# Fitting a nanobody to a charged helical surface

How can a binder grip a surface crowded with lysines, arginines and glutamates? Charged groups are costly to pull out of water unless they find polar partners, although the carbon chains beneath them offer some surface for packing. A bacterial bacteriocin resistance YdeI/OmpD-like protein posed this problem.

Target sequence: METNTSIPEDLQKLFDQKETAYKNFQSFSASSKRIILEWILKAKKTETREKRIVHTVELAERNIKANH

Starting nanobody sequence: EVQLLESGGGEVQPGGSLRLSCAASGFTFSNYYMSWYRQAPGKQREWVSTISVGGYTIYAESVKGRFTISRDNAKNTLYLQMSSLRAEDTAVYYCATHSASSTSLDEDDADYWGQGTLVTVKP

Predicted complex (target, then binder):
Amino acid sequence: METNTSIPEDLQKLFDQKETAYKNFQSFSASSKRIILEWILKAKKTETREKRIVHTVELAERNIKANH
Amino acid sequence: EVQLLESGGGEVQPGGSLRLSCAASGFTFSNYYMSWYRQAPGKQREWVSTISVGGYTIYAESVKGRFTISRDNAKNTLYLQMSSLRAEDTAVYYCATHSASSTSLDEDDADYWGQGTLVTVKP
């Protein structure tokens, strides 16, 4: 089971405000989404996690995959 | 080539306010994440705030609710509005930028730094 691919609550809150970004992110392949979500999870500091979440959403609005 | 020049520092009483500016040149300012960092004497440099390309703002817990980061892309200028200043905010404040539009952000990935501007909160 690939249980680590669920969208964490903090990222989902931003996607709730940015519908185009959410739709584009959900259209990425399962492997691409997993790469991005694991990158966010790997952040050791809260500031790094927050930057990665913002970057993910900003790029997804333009249909671009973060961390690729 | 790339230049970041901070200004607006000075002495202020506890509870006071200051506005810092960072004039940027030598790169396409609107395409870059911009950050403020600070370093108190004898301490490690610490992150204060970041503003994204699209204007999303994030803050260190120690400054949330007191500091506001902003940018004016037409003037190539980054700002930090500081209020409710405390003695522990005394530091040299640095403007920093991350590398050109990239799909990845590393933890310590500021490519260019300004010289800093001193903020002193008097007792």

All structures and binding effects described here were predicted by computation, not measured in a laboratory. Residues were numbered sequentially along each chain, without an antibody numbering scheme.

The starting nanobody lay against the target helix bearing E47, K51, H55 and E58, using its framework and all three CDR loops. Each variant was compared with the parent sequence, the best design up to that point.

## 1. I58->L

With I58->L in CDR2, the variant ranked about the same, and the parent sequence was kept. Isoleucine had rested against target E50 and K51. Leucine kept both contacts and also reached target V54, which suggested that either hydrocarbon shape could fit.

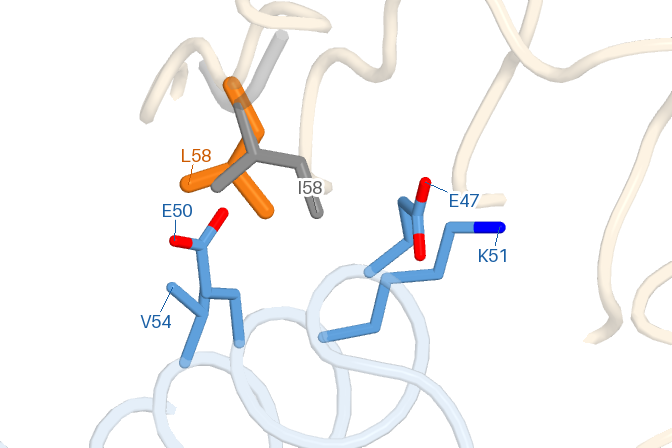
I58->L near target E47, E50, K51 and V54, with the old side chain gray, the new one orange and target residues blue. Throughout, dashed lines are the polar contacts of just the one model drawn; only those that persist from model to model count as bonds in the text.

## 2. S52->I and L105->M

Pairing S52->I in CDR2 with L105->M in CDR3 gave a far poorer predicted binder. Serine had hydrogen-bonded to target E58, while leucine lay against target K51 and H55. The variant could not be placed reliably. Losing the serine hydroxyl was a plausible cause, but neither mutation was isolated.

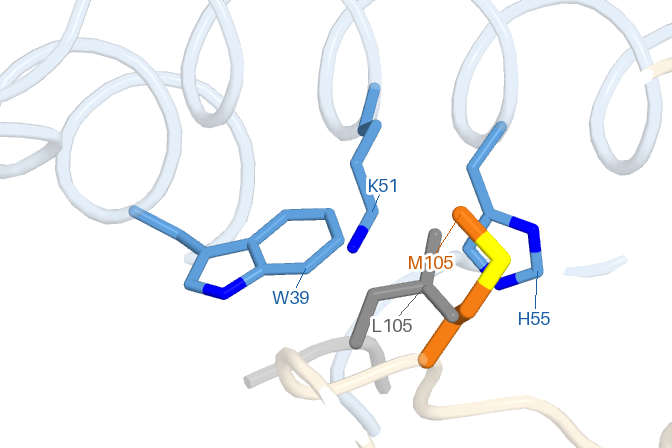
L105->M beside target W39, K51 and H55.

## 3. I58->K and S104->Y

The variant carrying I58->K in CDR2 and S104->Y in CDR3 ranked far worse, and its binding geometry was uncertain. Lysine put a positive charge where isoleucine had met target E50 and K51. Tyrosine added bulk where serine had only grazed target W39, H55 and N67. Either could have been responsible.

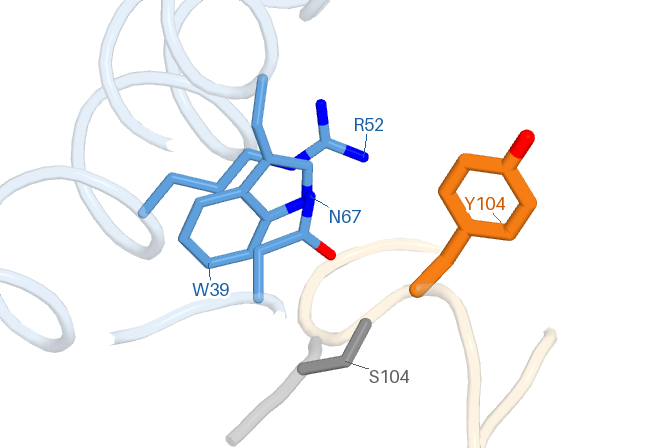
S104->Y, overlaid on the parent pose, near target W39, R52 and N67.

## 4. N31->T and Y32->H

The CDR1 mutations N31->T and Y32->H left predicted binding essentially unchanged and were not kept. Neither position held a steady contact with the target before or after, which probably explained the tolerance.

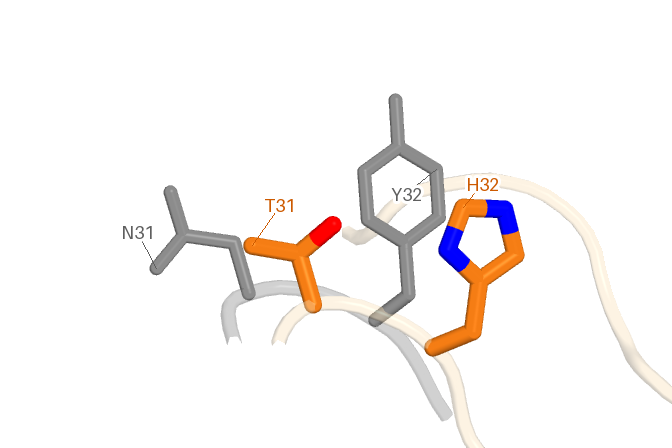
N31->T and Y32->H, with no target residue near enough to draw.

## 5. E107->P

E107->P in CDR3 was predicted to impair binding. Glutamate had both leaned on target T48 and hydrogen-bonded to it. Proline lacks that polar group and restricts the backbone, but without a dependable model of the complex, either explanation remained tentative.

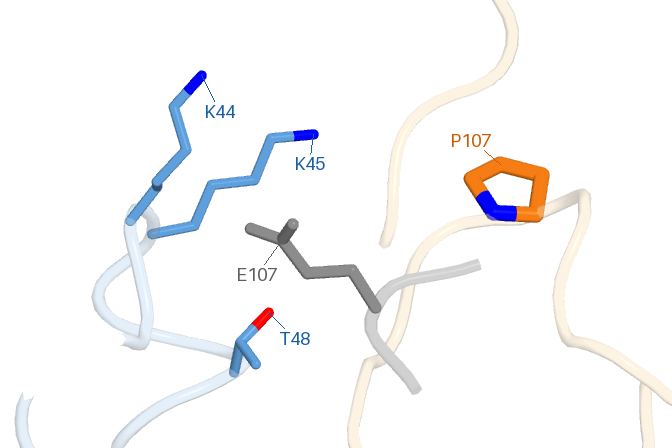
E107->P, overlaid on the parent pose, near target K44, K45 and T48.

## 6. L105->F and A110->I

The CDR3 pair L105->F and A110->I outperformed the parent sequence in silico and was carried forward. Phenylalanine kept leucine's contacts with target K51 and H55 and added W39, while position 110 made no steady contact in either form. Nearby, binder S104 gained a backbone hydrogen bond to target R52, and binder T103 lost contacts with target L59, A66 and N67. Broader aromatic packing was a plausible benefit, though the two mutations were not tested apart.

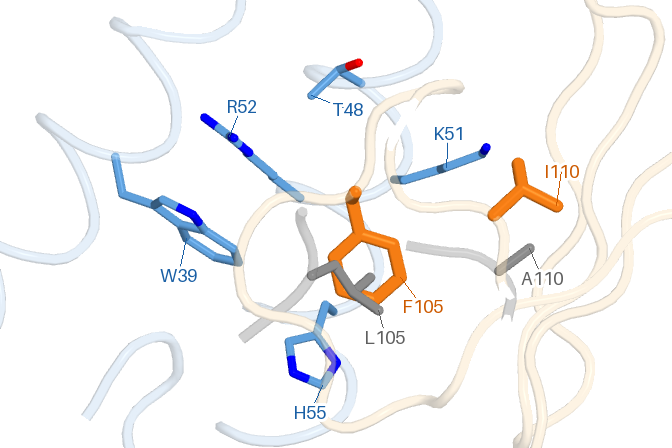
L105->F and A110->I with target W39, T48, K51, R52 and H55.

## 7. F105->W

After F105->W, the modelled interaction was about as strong as before, so phenylalanine stayed. Tryptophan covered the same target residues, W39, K51 and H55, and a backbone hydrogen bond to target R52 passed from binder S104 to W105. The patch appeared to accept either ring without rewarding extra size.

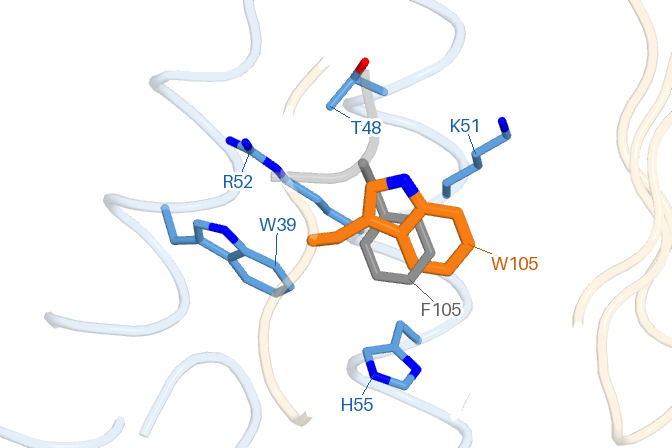
F105->W among target W39, T48, K51, R52 and H55.

## 8. S52->V and G55->H

Together, S52->V and G55->H in CDR2 ranked worse. Valine traded serine's hydrogen bond to target E58 for packing against V54 and E58, and the new histidine found no steady partner where glycine had brushed E58. The binder shifted, and its Y33 also lost a hydrogen bond to E58. Depriving that carboxylate of donors may have outweighed a new salt bridge between binder K64 and target E50.

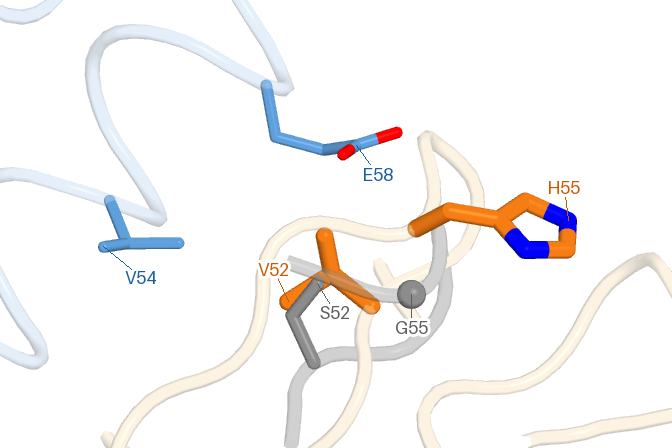
S52->V and G55->H near target V54 and E58.

## 9. D106->Q

D106->Q in CDR3 was predicted to improve binding and entered the parent sequence. Aspartate had skimmed target T48, and glutamine only skimmed T48 and R52, so direct contact explained little. The benefit may have been indirect: hydrogen bonds appeared from binder Y37 to target E47 and from the binder's S102 backbone to target H55, although binder S104 lost its bond to R52.

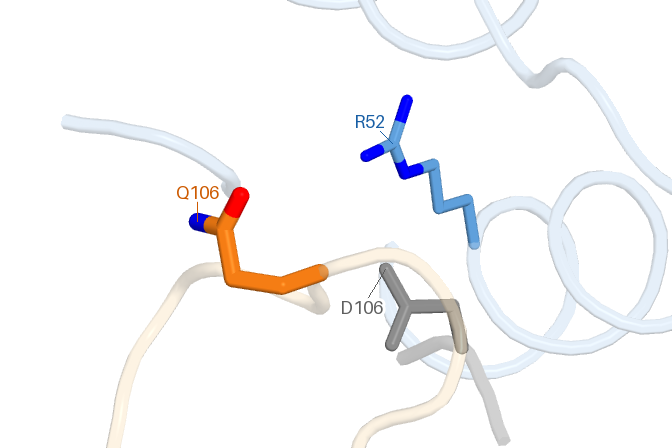
D106->Q near target R52, with the old binder overlaid on the new pose.

## 10. S35->N

S35->N in CDR1 produced a better predicted binder, which became the parent sequence. Serine had scarcely reached target K51, whereas asparagine hydrogen-bonded to it. The longer side chain probably brought an oxygen within reach of the lysine's ammonium group.

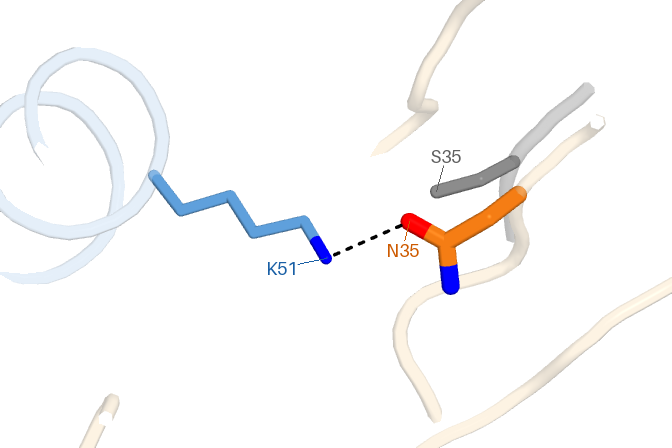
S35->N beside target K51.

## 11. G55->L

G55->L in CDR2 made little difference to the ranking and was not retained. Glycine and leucine alike had only marginal contact with target E58, so the added hydrocarbon apparently found little to cover.

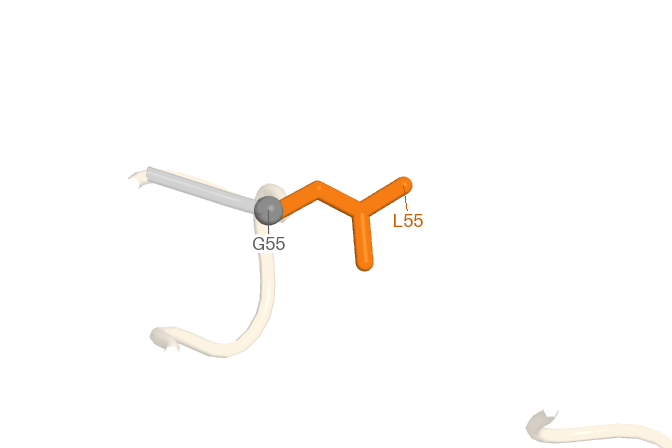
G55->L, with no target residue close enough to show.

## 12. Q106->D

With the CDR3 reversal Q106->D, the modelled interaction got weaker. Glutamine had only brushed target R52, while aspartate settled against target T48. Backbone hydrogen bonds rearranged along the loop: binder S102 and T103 lost theirs to target H55 and N67, binder F105 switched from R52 to T48, and binder S104 took up R52. Position 106 therefore seemed to influence how the whole loop sat.

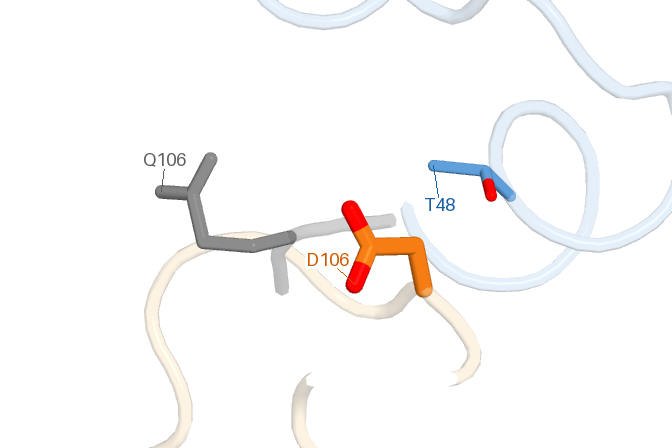
Q106->D near target T48, with the old binder overlaid on the new pose.

## 13. Y33->N

The CDR1 mutation Y33->N ranked far worse. Tyrosine lay lightly over target K51, V54, H55 and E58 in the parent sequence, and asparagine yielded no reliable bound arrangement. Such light contacts did not explain so large a drop, though the ring may have supported the surrounding interface.

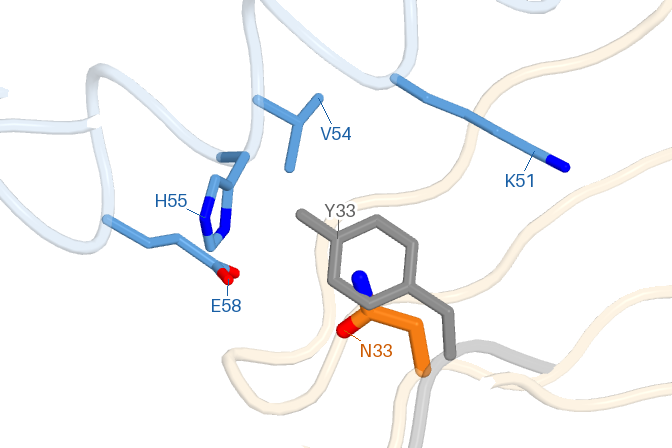
Y33->N facing target K51, V54, H55 and E58.

## 14. I110->E

The variant with I110->E in CDR3 underperformed in silico. Glutamate formed a salt bridge with target K51, which isoleucine had hardly touched, but binder T103 lost its backbone pairing with target N67. The new charge pair may not have repaid that loss and the cost of taking a carboxylate out of water.

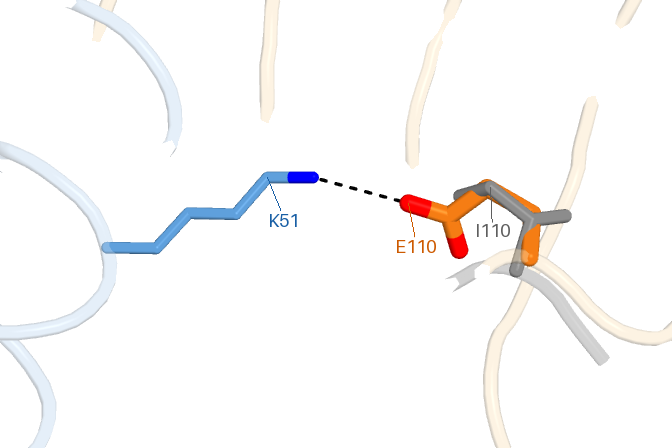
I110->E beside target K51.

## 15. Y33->H and V53->R

Combining Y33->H in CDR1 with V53->R in CDR2 was predicted to impair binding severely. Histidine replaced tyrosine's light contacts with a hydrogen bond to target H55. Valine had grazed target E58, whereas arginine approached the like charge of target R62. Repulsion, loss of the larger ring, or both could have accounted for the result.

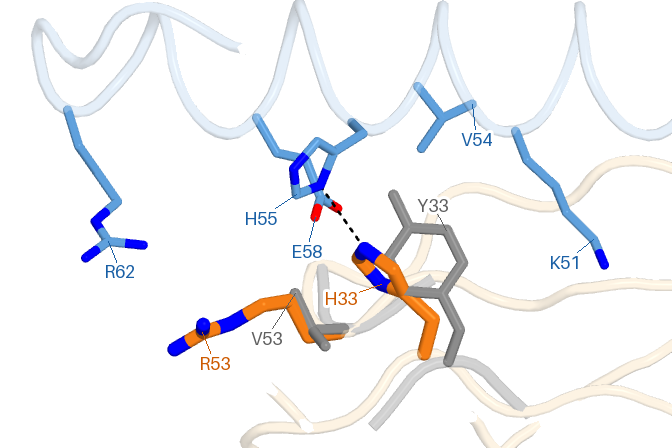
Y33->H and V53->R with target K51, V54, H55, E58 and R62.

## 16. A100->P

A100->P in CDR3 gave a poorer predicted binder. Alanine's faint contact with target H55 disappeared, as did the backbone hydrogen bonds from binder S102 and T103 to target H55 and N67. Proline's ring probably constrained the loop in a less suitable shape.

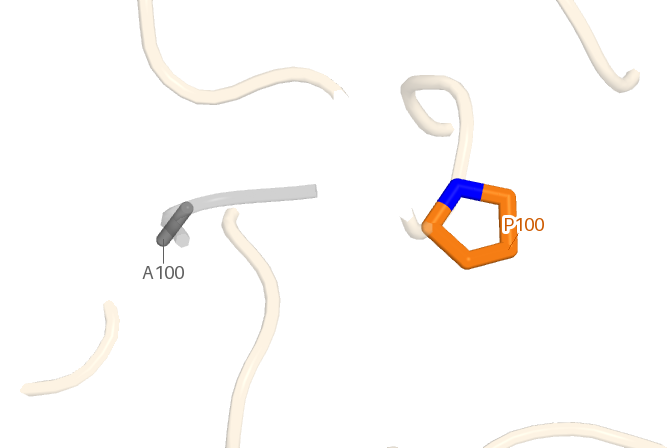
A100->P, with the old binder overlaid on the new pose and no target residue near enough to draw.

## 17. F105->P

On introducing F105->P in CDR3, the modelled interaction got much weaker. Phenylalanine had spanned target W39, K51, R52 and H55, with a backbone hydrogen bond to R52. Proline retained only W39, and binder E107 lost its packing against target K44 and its hydrogen bond to T48. The aromatic residue appeared to anchor this part of the loop.

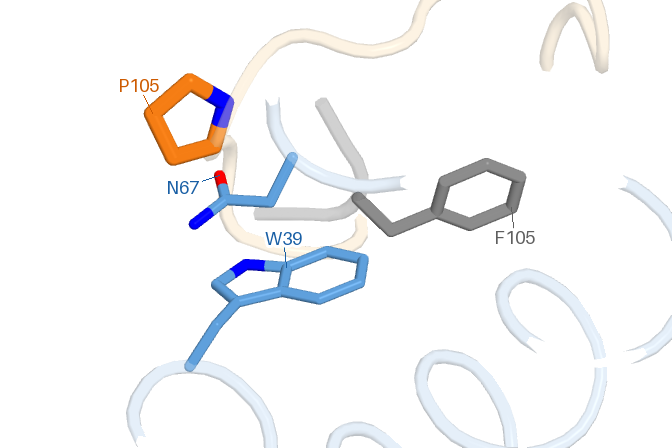
F105->P near target W39 and N67, with the old binder overlaid on the new pose.

## 18. S52->N

The CDR2 mutation S52->N ranked far worse. Asparagine rested against target V54 but did not reproduce serine's hydrogen bond to target E58. Polarity alone was apparently insufficient. A need for a small, well-placed hydroxyl would also fit the earlier isoleucine and valine variants, although each carried a second mutation.

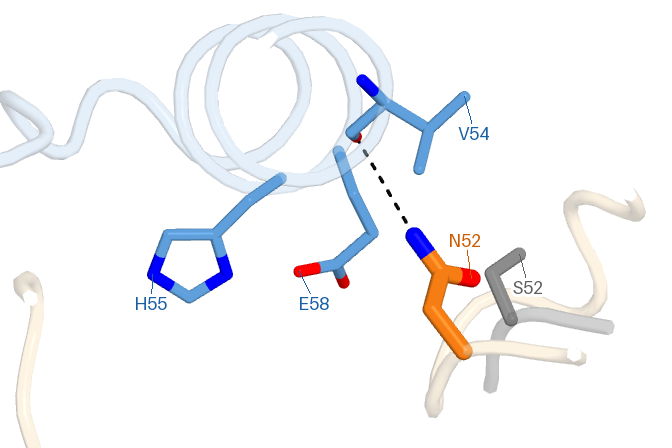
S52->N near target V54, H55 and E58.

## 19. Y33->Q

With Y33->Q in CDR1, the variant underperformed by a wide margin in silico. Of tyrosine's light contacts, glutamine kept only target K51. Binder Y37 gained a hydrogen bond to that lysine, but the CDR3 backbone bonds to target H55 and N67 vanished. Taken with the asparagine and histidine variants, this suggested that tyrosine's large ring helped hold the neighbouring contacts in place.

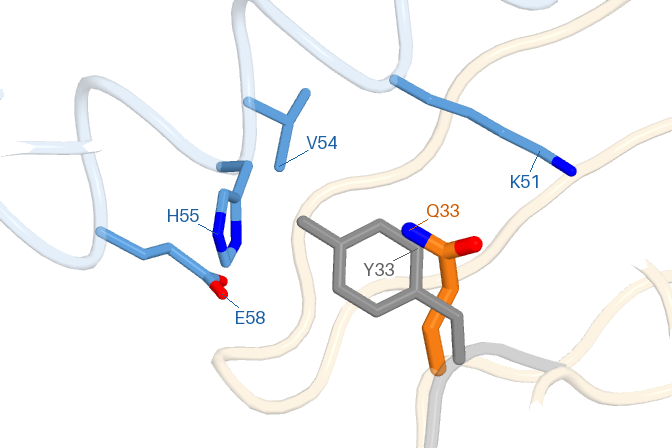
Y33->Q facing target K51, V54, H55 and E58.

## What the predictions favored

The best design was variant 10, which carried S35->N, L105->F, D106->Q and A110->I. It ranked far better than the start, and its interface was predicted with confidence.

Final sequence: EVQLLESGGGEVQPGGSLRLSCAASGFTFSNYYMNWYRQAPGKQREWVSTISVGGYTIYAESVKGRFTISRDNAKNTLYLQMSSLRAEDTAVYYCATHSASSTSFQEDDIDYWGQGTLVTVKP

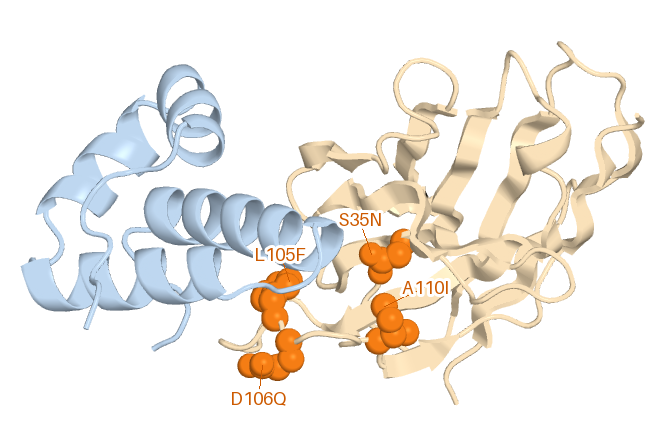
The final complex, with the target pale blue, the binder pale orange and side chains that differ from the start as orange spheres.

The predictions favored well-placed, mostly neutral partners for the charges on the target helix. Binder S52 and the G54 backbone met target E58, binder N35 and H98 met target K51, and binder Y37 met target E47. Around them, binder W47, T50, Y56 and I58 supplied packing, and tyrosine was preferred at binder position 33 despite its light contacts.

In CDR3, the models favored phenylalanine or tryptophan at 105, spread over target W39, K51 and H55, and a loop backbone able to bond with target H55 and N67. Acidic side chains had a place where binder E107 met target K44 and T48, and where binder D108 paired with target K45.

The choices to avoid, on these predictions, were larger side chains at binder position 52, smaller polar ones at 33, aspartate at 106, glutamate at 110, and proline at 100, 105 or 107. Even on this highly charged surface, an added salt bridge did not guarantee a better predicted binder.